Side-chain swaps in a minibinder against a SnoaL-like protein

The target was a SnoaL-like protein from Micromonosporaceae.

Target sequence: MTDQNPLTTVPFQATAEQTRELLDWFDRYDAYARDLDTAAMADMGRFPLTVTTNDSRGECVTQQWDRDTFVQSMSMAATSAAISNLRHPAFLNADLAVVVTDSTVTTDGQTLHMRYADVMAKVAGEWRFTAMIQAGWGDLLNQ

Starting binder sequence: MFSKPAFILLRLKEGDLTREEKREIAEFFYPGAKRIVAEPGGKSEDELIIAKLLLKESEKVLEES

Structure prediction before any mutation:
Amino acid sequence: MTDQNPLTTVPFQATAEQTRELLDWFDRYDAYARDLDTAAMADMGRFPLTVTTNDSRGECVTQQWDRDTFVQSMSMAATSAAISNLRHPAFLNADLAVVVTDSTVTTDGQTLHMRYADVMAKVAGEWRFTAMIQAGWGDLLNQ
Amino acid sequence: MFSKPAFILLRLKEGDLTREEKREIAEFFYPGAKRIVAEPGGKSEDELIIAKLLLKESEKVLEES
């Protein structure tokens, strides 16, 4: 018996081509991020974009970002380190997916692991970020 | 999209930032990192590792200024 993610056993099953399309879309986003092309990154989102996170006190923090807020926040994403992303899409239907990303980076012989999720929707035939789900940022947002 | 705490840590450790730029970042994020380490709540081991490293690097930067 394999270890099954229950979300992969729901009635809708994306085809390999649908999955590849979304993963290729993320590869393009990652390329823009490496180039710090924040305008191109922002064009891949739908605004207002929902950000949900939490803090160490157990509070849920929800924000709505406009395009300018997104661009300002993404300008801090520059890094010289190589980041490896592994993405796990879970399609709810052909036009709506939750994508969990496992990211790793190695620095000074130490490997850091990060996990986050995005809600993706096709808007007029094009995939767009509609929400970010980020664990543990809440303590860092209001200081 | 990205993990903001990890990127801030990498900017402090490996970024080509001036001493003043590092100090500003460290001052801004130090209180949150300290709170996480003192009272982690339901954070994962990975989140706690990153917070501890961020706290250590922030303290190092603030002590050098």
């Amino acid at each position: 018996m394999t270890d099954q993610n229950p979300l992969t056993t729901v009635p809708f099953q994306a085809t390999a081509e649908q999955t590849r399309e979304l993963l290729d879309w993320f590869d393009r986003y990652d390329a823009y991020a490496r180039d710090l092309d924040t305008a191109a990154m922002a064009d891949m989102g739908r605004f207002p974009l929902t950000v949900t996170t939490n803090d160490s006190r157990g509070e849920c923090v929800t924000q709505q970002w406009d395009r300018d807020t997104f661009v300002q926040s993404m300008s801090m994403a520059a890094t010289s380190a190589a980041i490896s992303n592994l993405r796990h899409p879970a399609f709810l239907n052909a036009d709506l997916a939750v994508v969990v990303t496992d990211s790793t980076v190695t620095t000074d012989g130490q490997t850091l692991h990060m996990r986050y999720a995005d809600v993706m929707a096709k808007v007029a035939g094009e995939w767009r970020f509609t929400a970010m789900i980020q664990a543990g940022w809440g303590d860092l947002l209001n200081q | 999209m990205f993990s903001k705490p990890a990127f801030i840590l990498l900017r402090l450790k490996e970024g080509d930032l001036t001493r003043e730029e590092k100090r500003e970042i460290a001052e801004f994020f130090y209180p949150g990192a300290k709170r996480i380490v003192a009272e982690p709540g339901g954070k994962s081991e990975d989140e706690l590792i990153i917070a501890k490293l961020l706290l250590k690097e922030s303290e190092k930067v603030l002590e050098e200024s």

All structures and effects on binding were computed rather than measured.

Trial 1. L9F and D46R replaced the binder's Leu9 (helix 1), which grazed target Leu112, and Asp46 (helix 3), which lay against target His113. The variant was predicted to bind worse than the starting design and was dropped. It could not be placed reliably on the target, leaving the cause unclear.

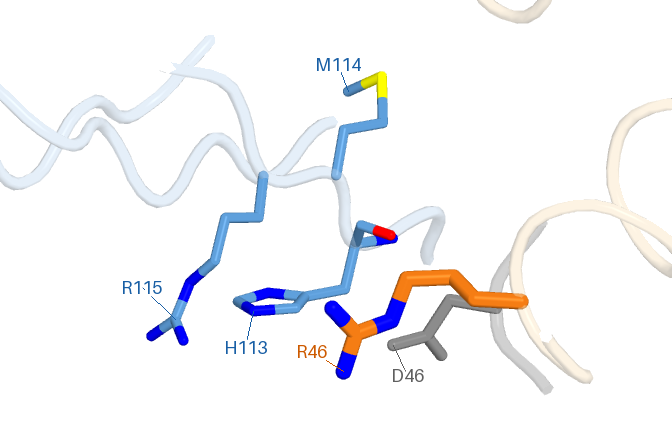
D46R beside target His113, Met114 and Arg115, with the old side chain gray, the new one orange and target residues blue. Each close-up shows one of several predicted models, with close polar atoms joined by dashes; the text goes by what most predictions agree on, which may be fewer bonds.

Trial 2. I36N and P40H changed Ile36 (helix 2), which rested on target Asp139, and loop residue Pro40, which skimmed target Ser56. Predicted binding was essentially unchanged, and neither swap was kept. Asn36 only brushed target Gly136, Asp139 and Leu140, and His40 stayed marginal, suggesting that neither position contributed much.

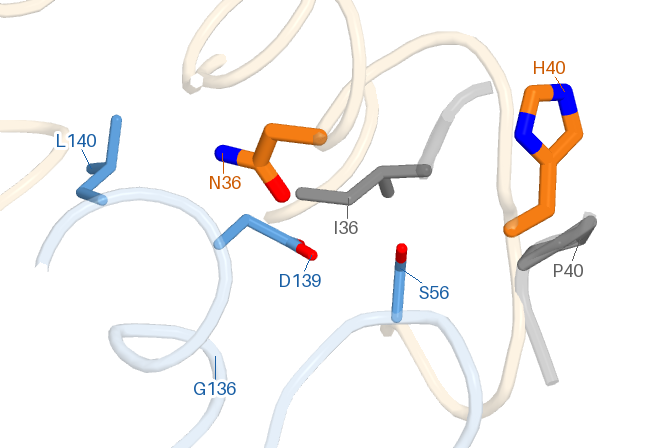
I36N and P40H with target Ser56, Gly136, Asp139 and Leu140.

Trial 3. F2V and R11P replaced Phe2, which contacted target Met74 and Trp137 from the N-terminal loop, and Arg11 (helix 1), which lightly touched target Ser75, Met76 and Ala78. The modelled interface deteriorated sharply, and no dependable pose remained. Valine may have offered too little hydrophobic surface, or proline may have distorted the helix.

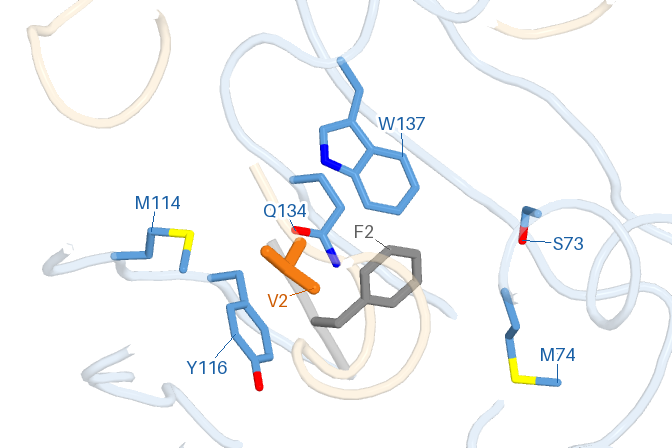
F2V with target Met74, Gln134 and Trp137.

Trial 4. F7V, R11F and P31N altered Phe7 (helix 1), which sat against target Ala77 and Ile83, the lightly engaged Arg11, and Pro31 (helix 2), which grazed target Gln143. The result was a far poorer predicted binder with an uncertain placement. Loss of the Phe7 ring was a plausible cause, but was not isolated.

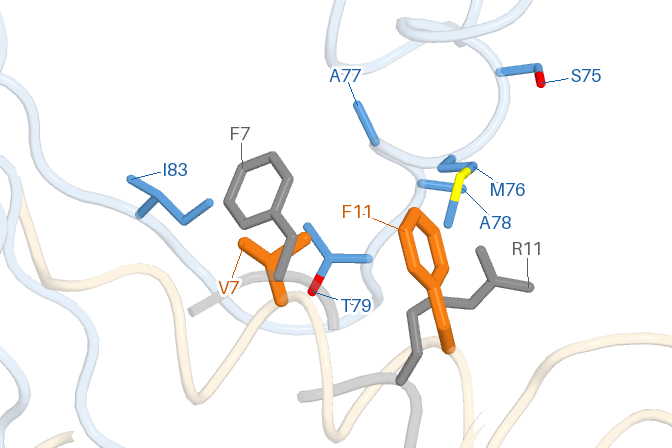
R11F and F7V, laid onto the earlier design's pose, with target Met76, Ala77 and Ile83.

Trial 5. F28W and D46Y enlarged Phe28 (helix 2), which touched target Gln143, and Asp46, which touched target His113. This variant was predicted to bind much worse and had no reliable pose. Both variants with a larger, non-acidic residue at binder position 46 had lost ground, hinting that aspartate suited the site, although each carried a second swap.

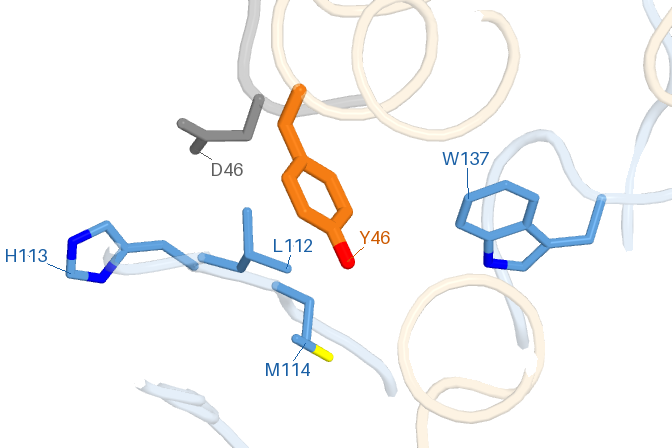
D46Y with target Leu112, His113 and Met114.

Trial 6. I50Q and S58Q replaced two helix 3 residues: Ile50, which just reached target His113 and Met114, and Ser58, which had no consistent contact. The modelled interface improved, making this the best design so far. Gln50 lay against target Leu112 and hydrogen-bonded to the His113 backbone. An amide suits exposed strand backbone, which may explain the gain, though Gln58 could have helped without touching the target.

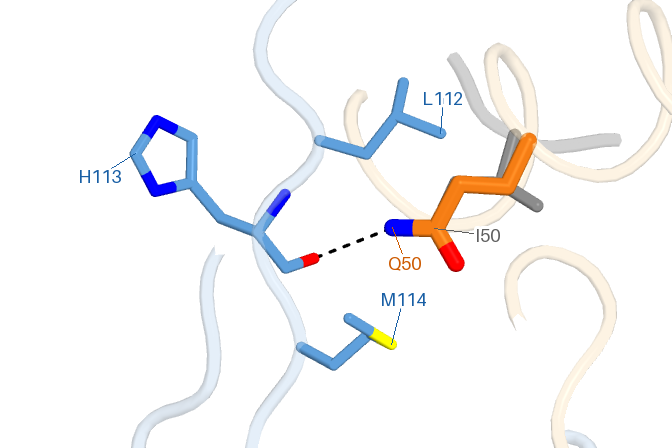
I50Q with target Leu112, His113 and Met114.

Trial 7. A6L, F7K and L10V reshaped helix 1, where Ala6 touched target Met114, Phe7 touched target Ile83 and Met114, and Leu10 covered target Thr79, Ala81, Val105 and Thr107. The variant was a poorer predicted binder. Leu6 additionally reached target Val105 and Leu112, but Lys7 and Val10 made only faint contact. Lost hydrophobic packing at those two positions probably outweighed the addition.

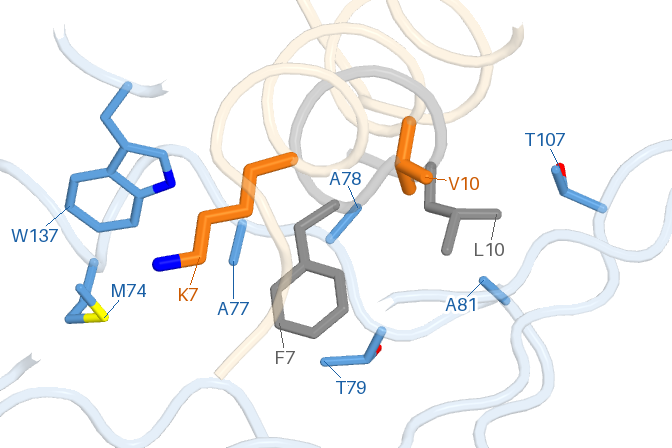
L10V and F7K with target Met74, Thr79, Ala81 and Thr107.

Trial 8. S3Y and K4F replaced loop residue Ser3, which contacted target Trp137, and Lys4 (helix 1), which lay along target Met114 and hydrogen-bonded to the Ala135 backbone. The variant was predicted to bind better, and both swaps were carried forward. Tyr3 met target Trp65, Leu140 and Leu141 and hydrogen-bonded to Ser73, while Phe4 settled among target Met114, Tyr116, Gln134 and Trp137. Rings likely filled this aromatic-rich region better than polar side chains had.

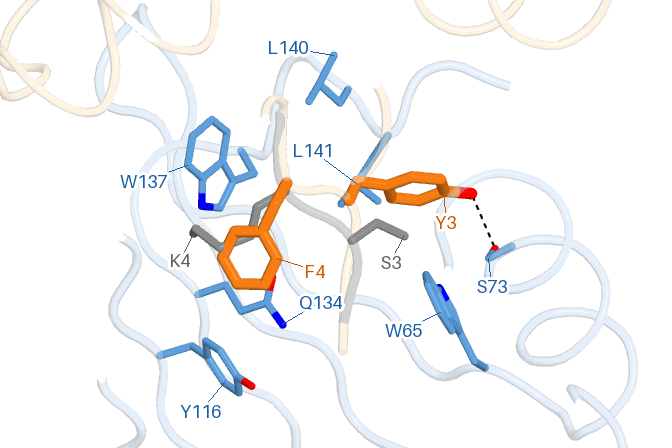
S3Y and K4F with target Trp65, Ser73, Tyr116 and Trp137.

Trial 9. Q50I removed the glutamine that touched target Leu112 and bonded to the His113 backbone. The modelled interface improved, and the reversion was kept. Ile50 still contacted target Leu112, so the hydrogen bond appeared dispensable in this background. The binder's N-terminus also shifted: Met1 gained backbone hydrogen bonds to target Tyr116 and Asp118, and Tyr3 took over the site Phe4 had held. The benefit may have come from that rearrangement.

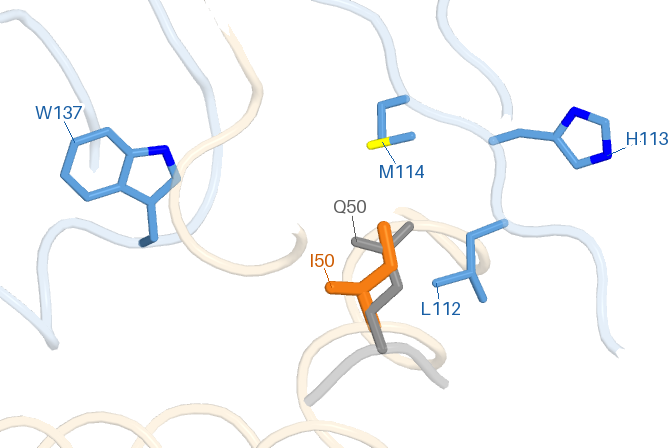
Q50I with target Leu112, His113 and Met114.

Trial 10. F2K, A33V and E47K changed Phe2, which nestled among target Met41, Met74, Ala77 and Ala78; Ala33 (helix 2), which grazed target Leu140; and Glu47 (helix 3), which rested on target Ala135. A far poorer predicted binder resulted. Lys2 kept a backbone hydrogen bond to target Gln134 but lost the ring's packing, whereas Val33 and Lys47 kept their predecessors' contacts. A charge in the nonpolar Phe2 site was the likeliest, though unproven, cause.

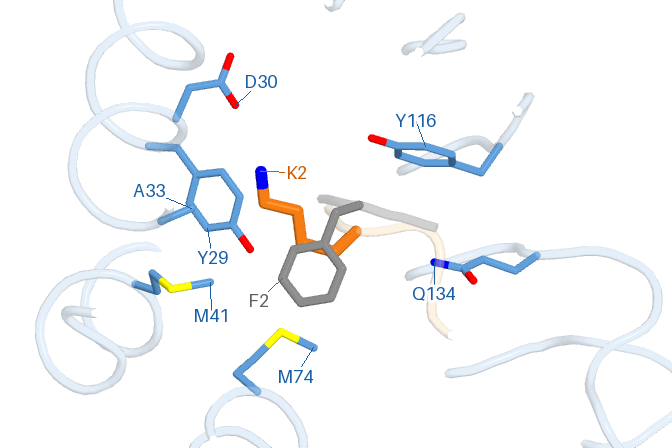
F2K with target Met41, Met74 and Gln134.

Trial 11. Y3R replaced the tyrosine that lay among target Met114, Tyr116, Gln134 and Trp137 and hydrogen-bonded to the Ala135 backbone. With this swap alone, the modelled interface deteriorated greatly. Arg3 retained only a glancing contact with target Gln134, suggesting that a flexible, charged chain could not stand in for the ring.

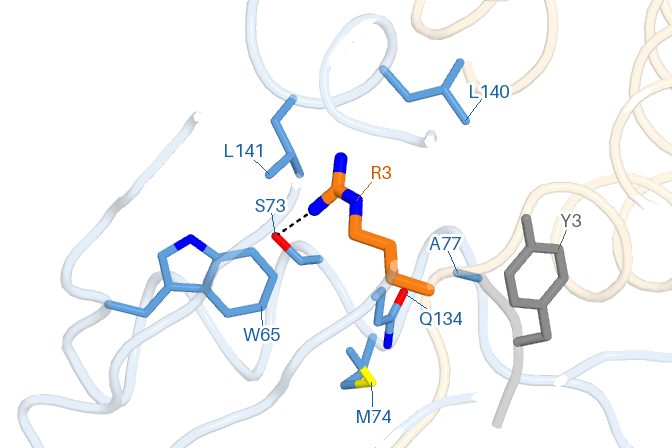
Y3R, with the old binder laid onto the new pose, near target Trp65, Ser73 and Gln134.

Trial 12. F4M and K43I replaced Phe4, which touched target Ser73, Ala77 and Trp137, and loop residue Lys43, which hydrogen-bonded to target Ser56 and touched Gly136. The variant was predicted to bind about equally well and was not retained. Met4 packed against target Met74, Met132 and Trp137, while Ile43 made only light contacts. Another large hydrophobic residue could apparently serve at binder position 4.

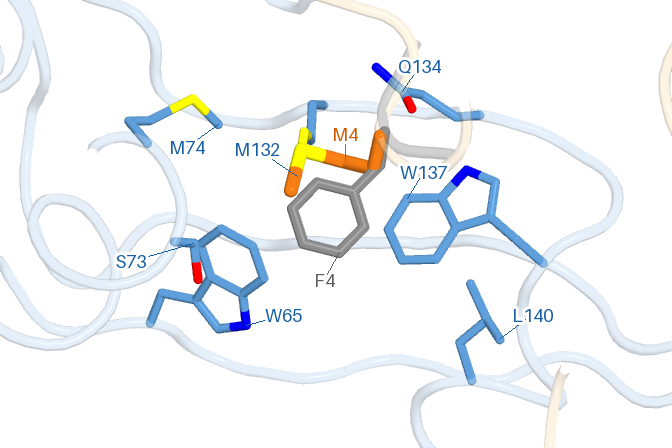
F4M with target Met74, Met132 and Trp137.

Trial 13. F28W and I49L changed Phe28, by then against target Met76, and Ile49 (helix 3), which skimmed target Gln110 and Leu112. The modelled interface held level, and the swaps were set aside. Trp28 stayed on target Met76, and Leu49 engaged the same two neighbours more closely. Tolerance of Trp28 here pointed toward D46Y as the problem in trial 5, although the backgrounds differed.

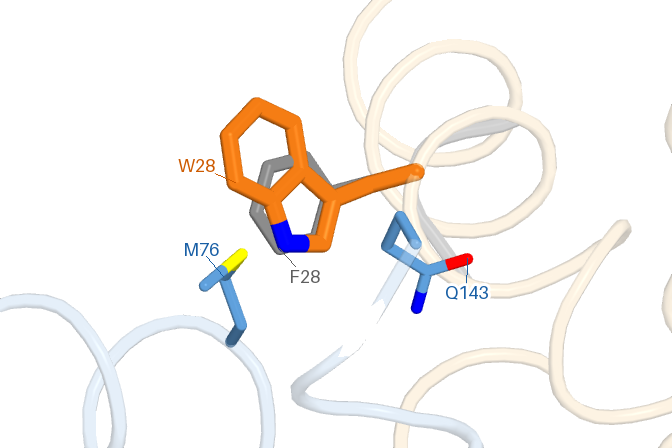
F28W with target Met76 and Gln143.

Trial 14. E47P and L53Y altered helix 3 at Glu47, which touched target Ala135, and Leu53, which touched target Leu112. The variant was predicted to bind far worse. Pro47 scarcely reached target Ala135, Tyr53 contacted target Gln110 and Leu112, and the binder's Glu39 and Lys43 lost hydrogen bonds to target Ser56. Proline may have disturbed the helix and preceding loop, though tyrosine's bulk could also have mattered.

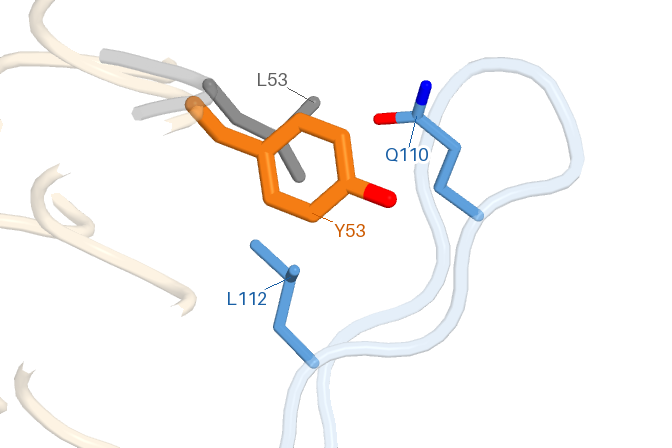
L53Y with target Gln110 and Leu112.

Trial 15. E47Y replaced only the glutamate beside target Ala135. It gave a poorer predicted binder. Tyr47 hydrogen-bonded to the backbone of target Arg115, but the Ala135 packing and both bonds to target Ser56 disappeared. Those bonds were lost in all three variants lacking Glu47, suggesting that it helped position the neighbouring binder loop.

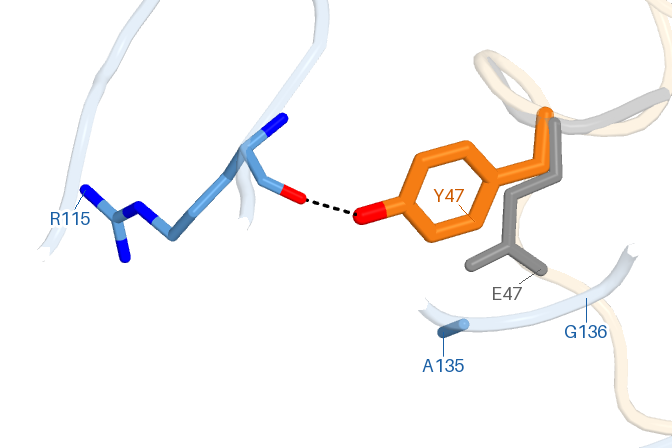
E47Y with target Arg115, Ala135 and Gly136.

Trial 16. K43I and I49E replaced Lys43, which bonded to target Ser56, and Ile49, which lightly touched target Gln110 and Leu112. This better predicted binder became the best design so far. Glu49 hydrogen-bonded to target Gln110 and lay against Leu112, while Ile43 remained peripheral. Because K43I and I49L had each appeared in neutral variants, the new polar contact was the more likely contributor.

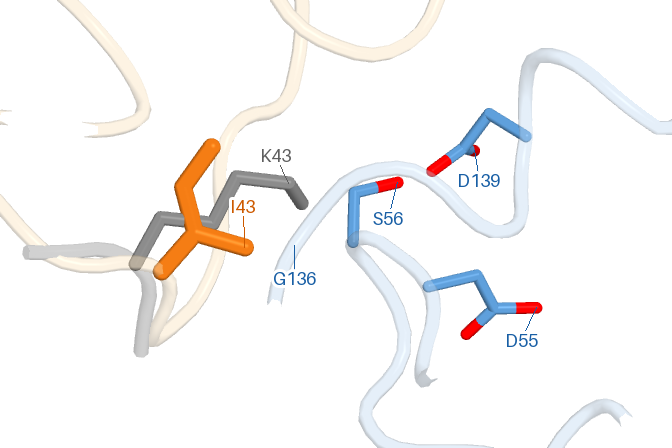
K43I with target Asp55, Ser56 and Gly136.

Trial 17. T18S and E39D trimmed two loop residues: Thr18, which had no lasting target contact, and Glu39, which grazed target Ser56. Predicted binding stayed about the same, and the variant was not adopted. Contacts were also unchanged, as might be expected of conservative swaps at or beyond the rim.

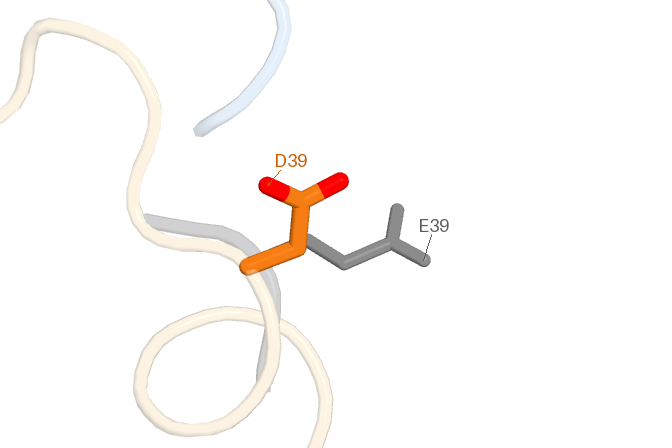
E39D, with no target residue close enough to be drawn.

Trial 18. Y3F removed the hydroxyl from Tyr3, which bonded to the backbone of target Ala135, and A33G removed a methyl that brushed target Leu140. The modelled interface deteriorated severely, leaving no trustworthy pose. The hydroxyl may have anchored the binder's N-terminus, but glycine could also have loosened helix 2.

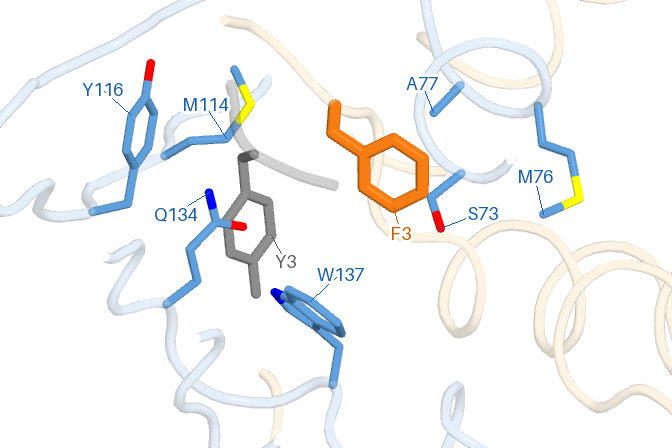
Y3F, laid onto the earlier design's pose, with target Met114, Tyr116, Gln134 and Trp137.

Trial 19. E14S, A38E and E39D changed loop residue Glu14, which hydrogen-bonded to target Thr79 and Ser80; Ala38 (helix 2), which had no stable contact; and Glu39, which grazed target Ser56. The variant was predicted to bind better, and all three swaps were kept. Ser14 bonded to the backbone of target Ala78, and binder Phe7 gained packing against target Met74, Ser75 and Met76. Glu38 and Asp39 added no contacts, so the shorter serine may have helped by fitting this target loop more closely.

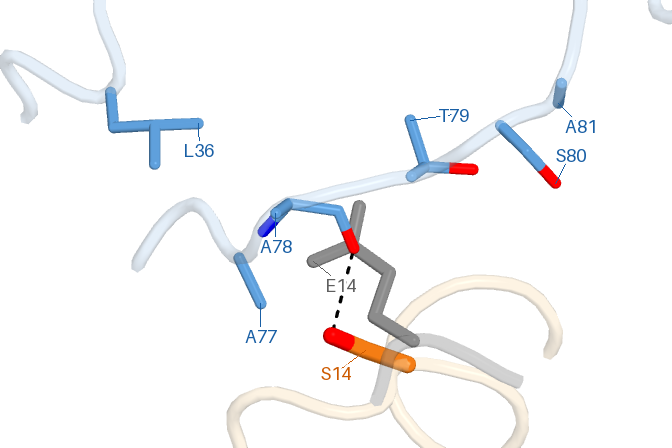
E14S with target Ala78, Thr79 and Ser80.

The trial 19 design was the best overall and a far better predicted binder than the start, with a confidently modelled interface. It carried S3Y, K4F, E14S, A38E, E39D, K43I, I49E and S58Q.

Final binder sequence: MFYFPAFILLRLKSGDLTREEKREIAEFFYPGAKRIVEDPGGISEDELEIAKLLLKEQEKVLEES

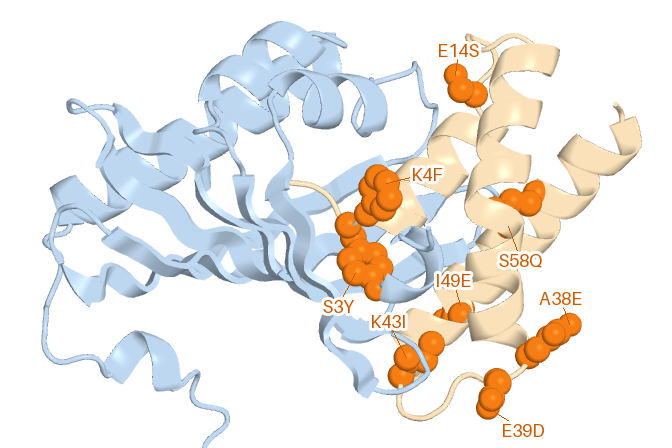
The final complex, with the target pale blue, the binder pale orange and side chains that differ from the start as orange spheres.

The predictions favored a binder that presented large hydrophobic side chains from its N-terminus to the target's methionine- and aromatic-rich site. Binder Met1 lay among target Leu49, Phe70, Phe129 and Met132, and the backbones of Phe2 and Phe4 hydrogen-bonded to target Gln134. Position 2 did best with phenylalanine, and position 4 accepted phenylalanine or methionine. Position 3 favored tyrosine, which combined packing against target Met114, Tyr116 and Trp137 with a bond to the Ala135 backbone.

Around this core, the predictions favored hydrophobic Phe7 and Leu10 on helix 1, Ile50 and Leu53 against target Leu112, and Glu47 beside target Ala135. Polar Ser14 and Glu49 at the rim accompanied predicted gains, though neither was tested alone. The clearest things to avoid were arginine at binder position 3 and tyrosine at 47. Combined swaps also argued, less directly, against small or charged residues at 2 and 7, loss of the Tyr3 hydroxyl, bulky replacements for Asp46, and new prolines or glycines in the helices.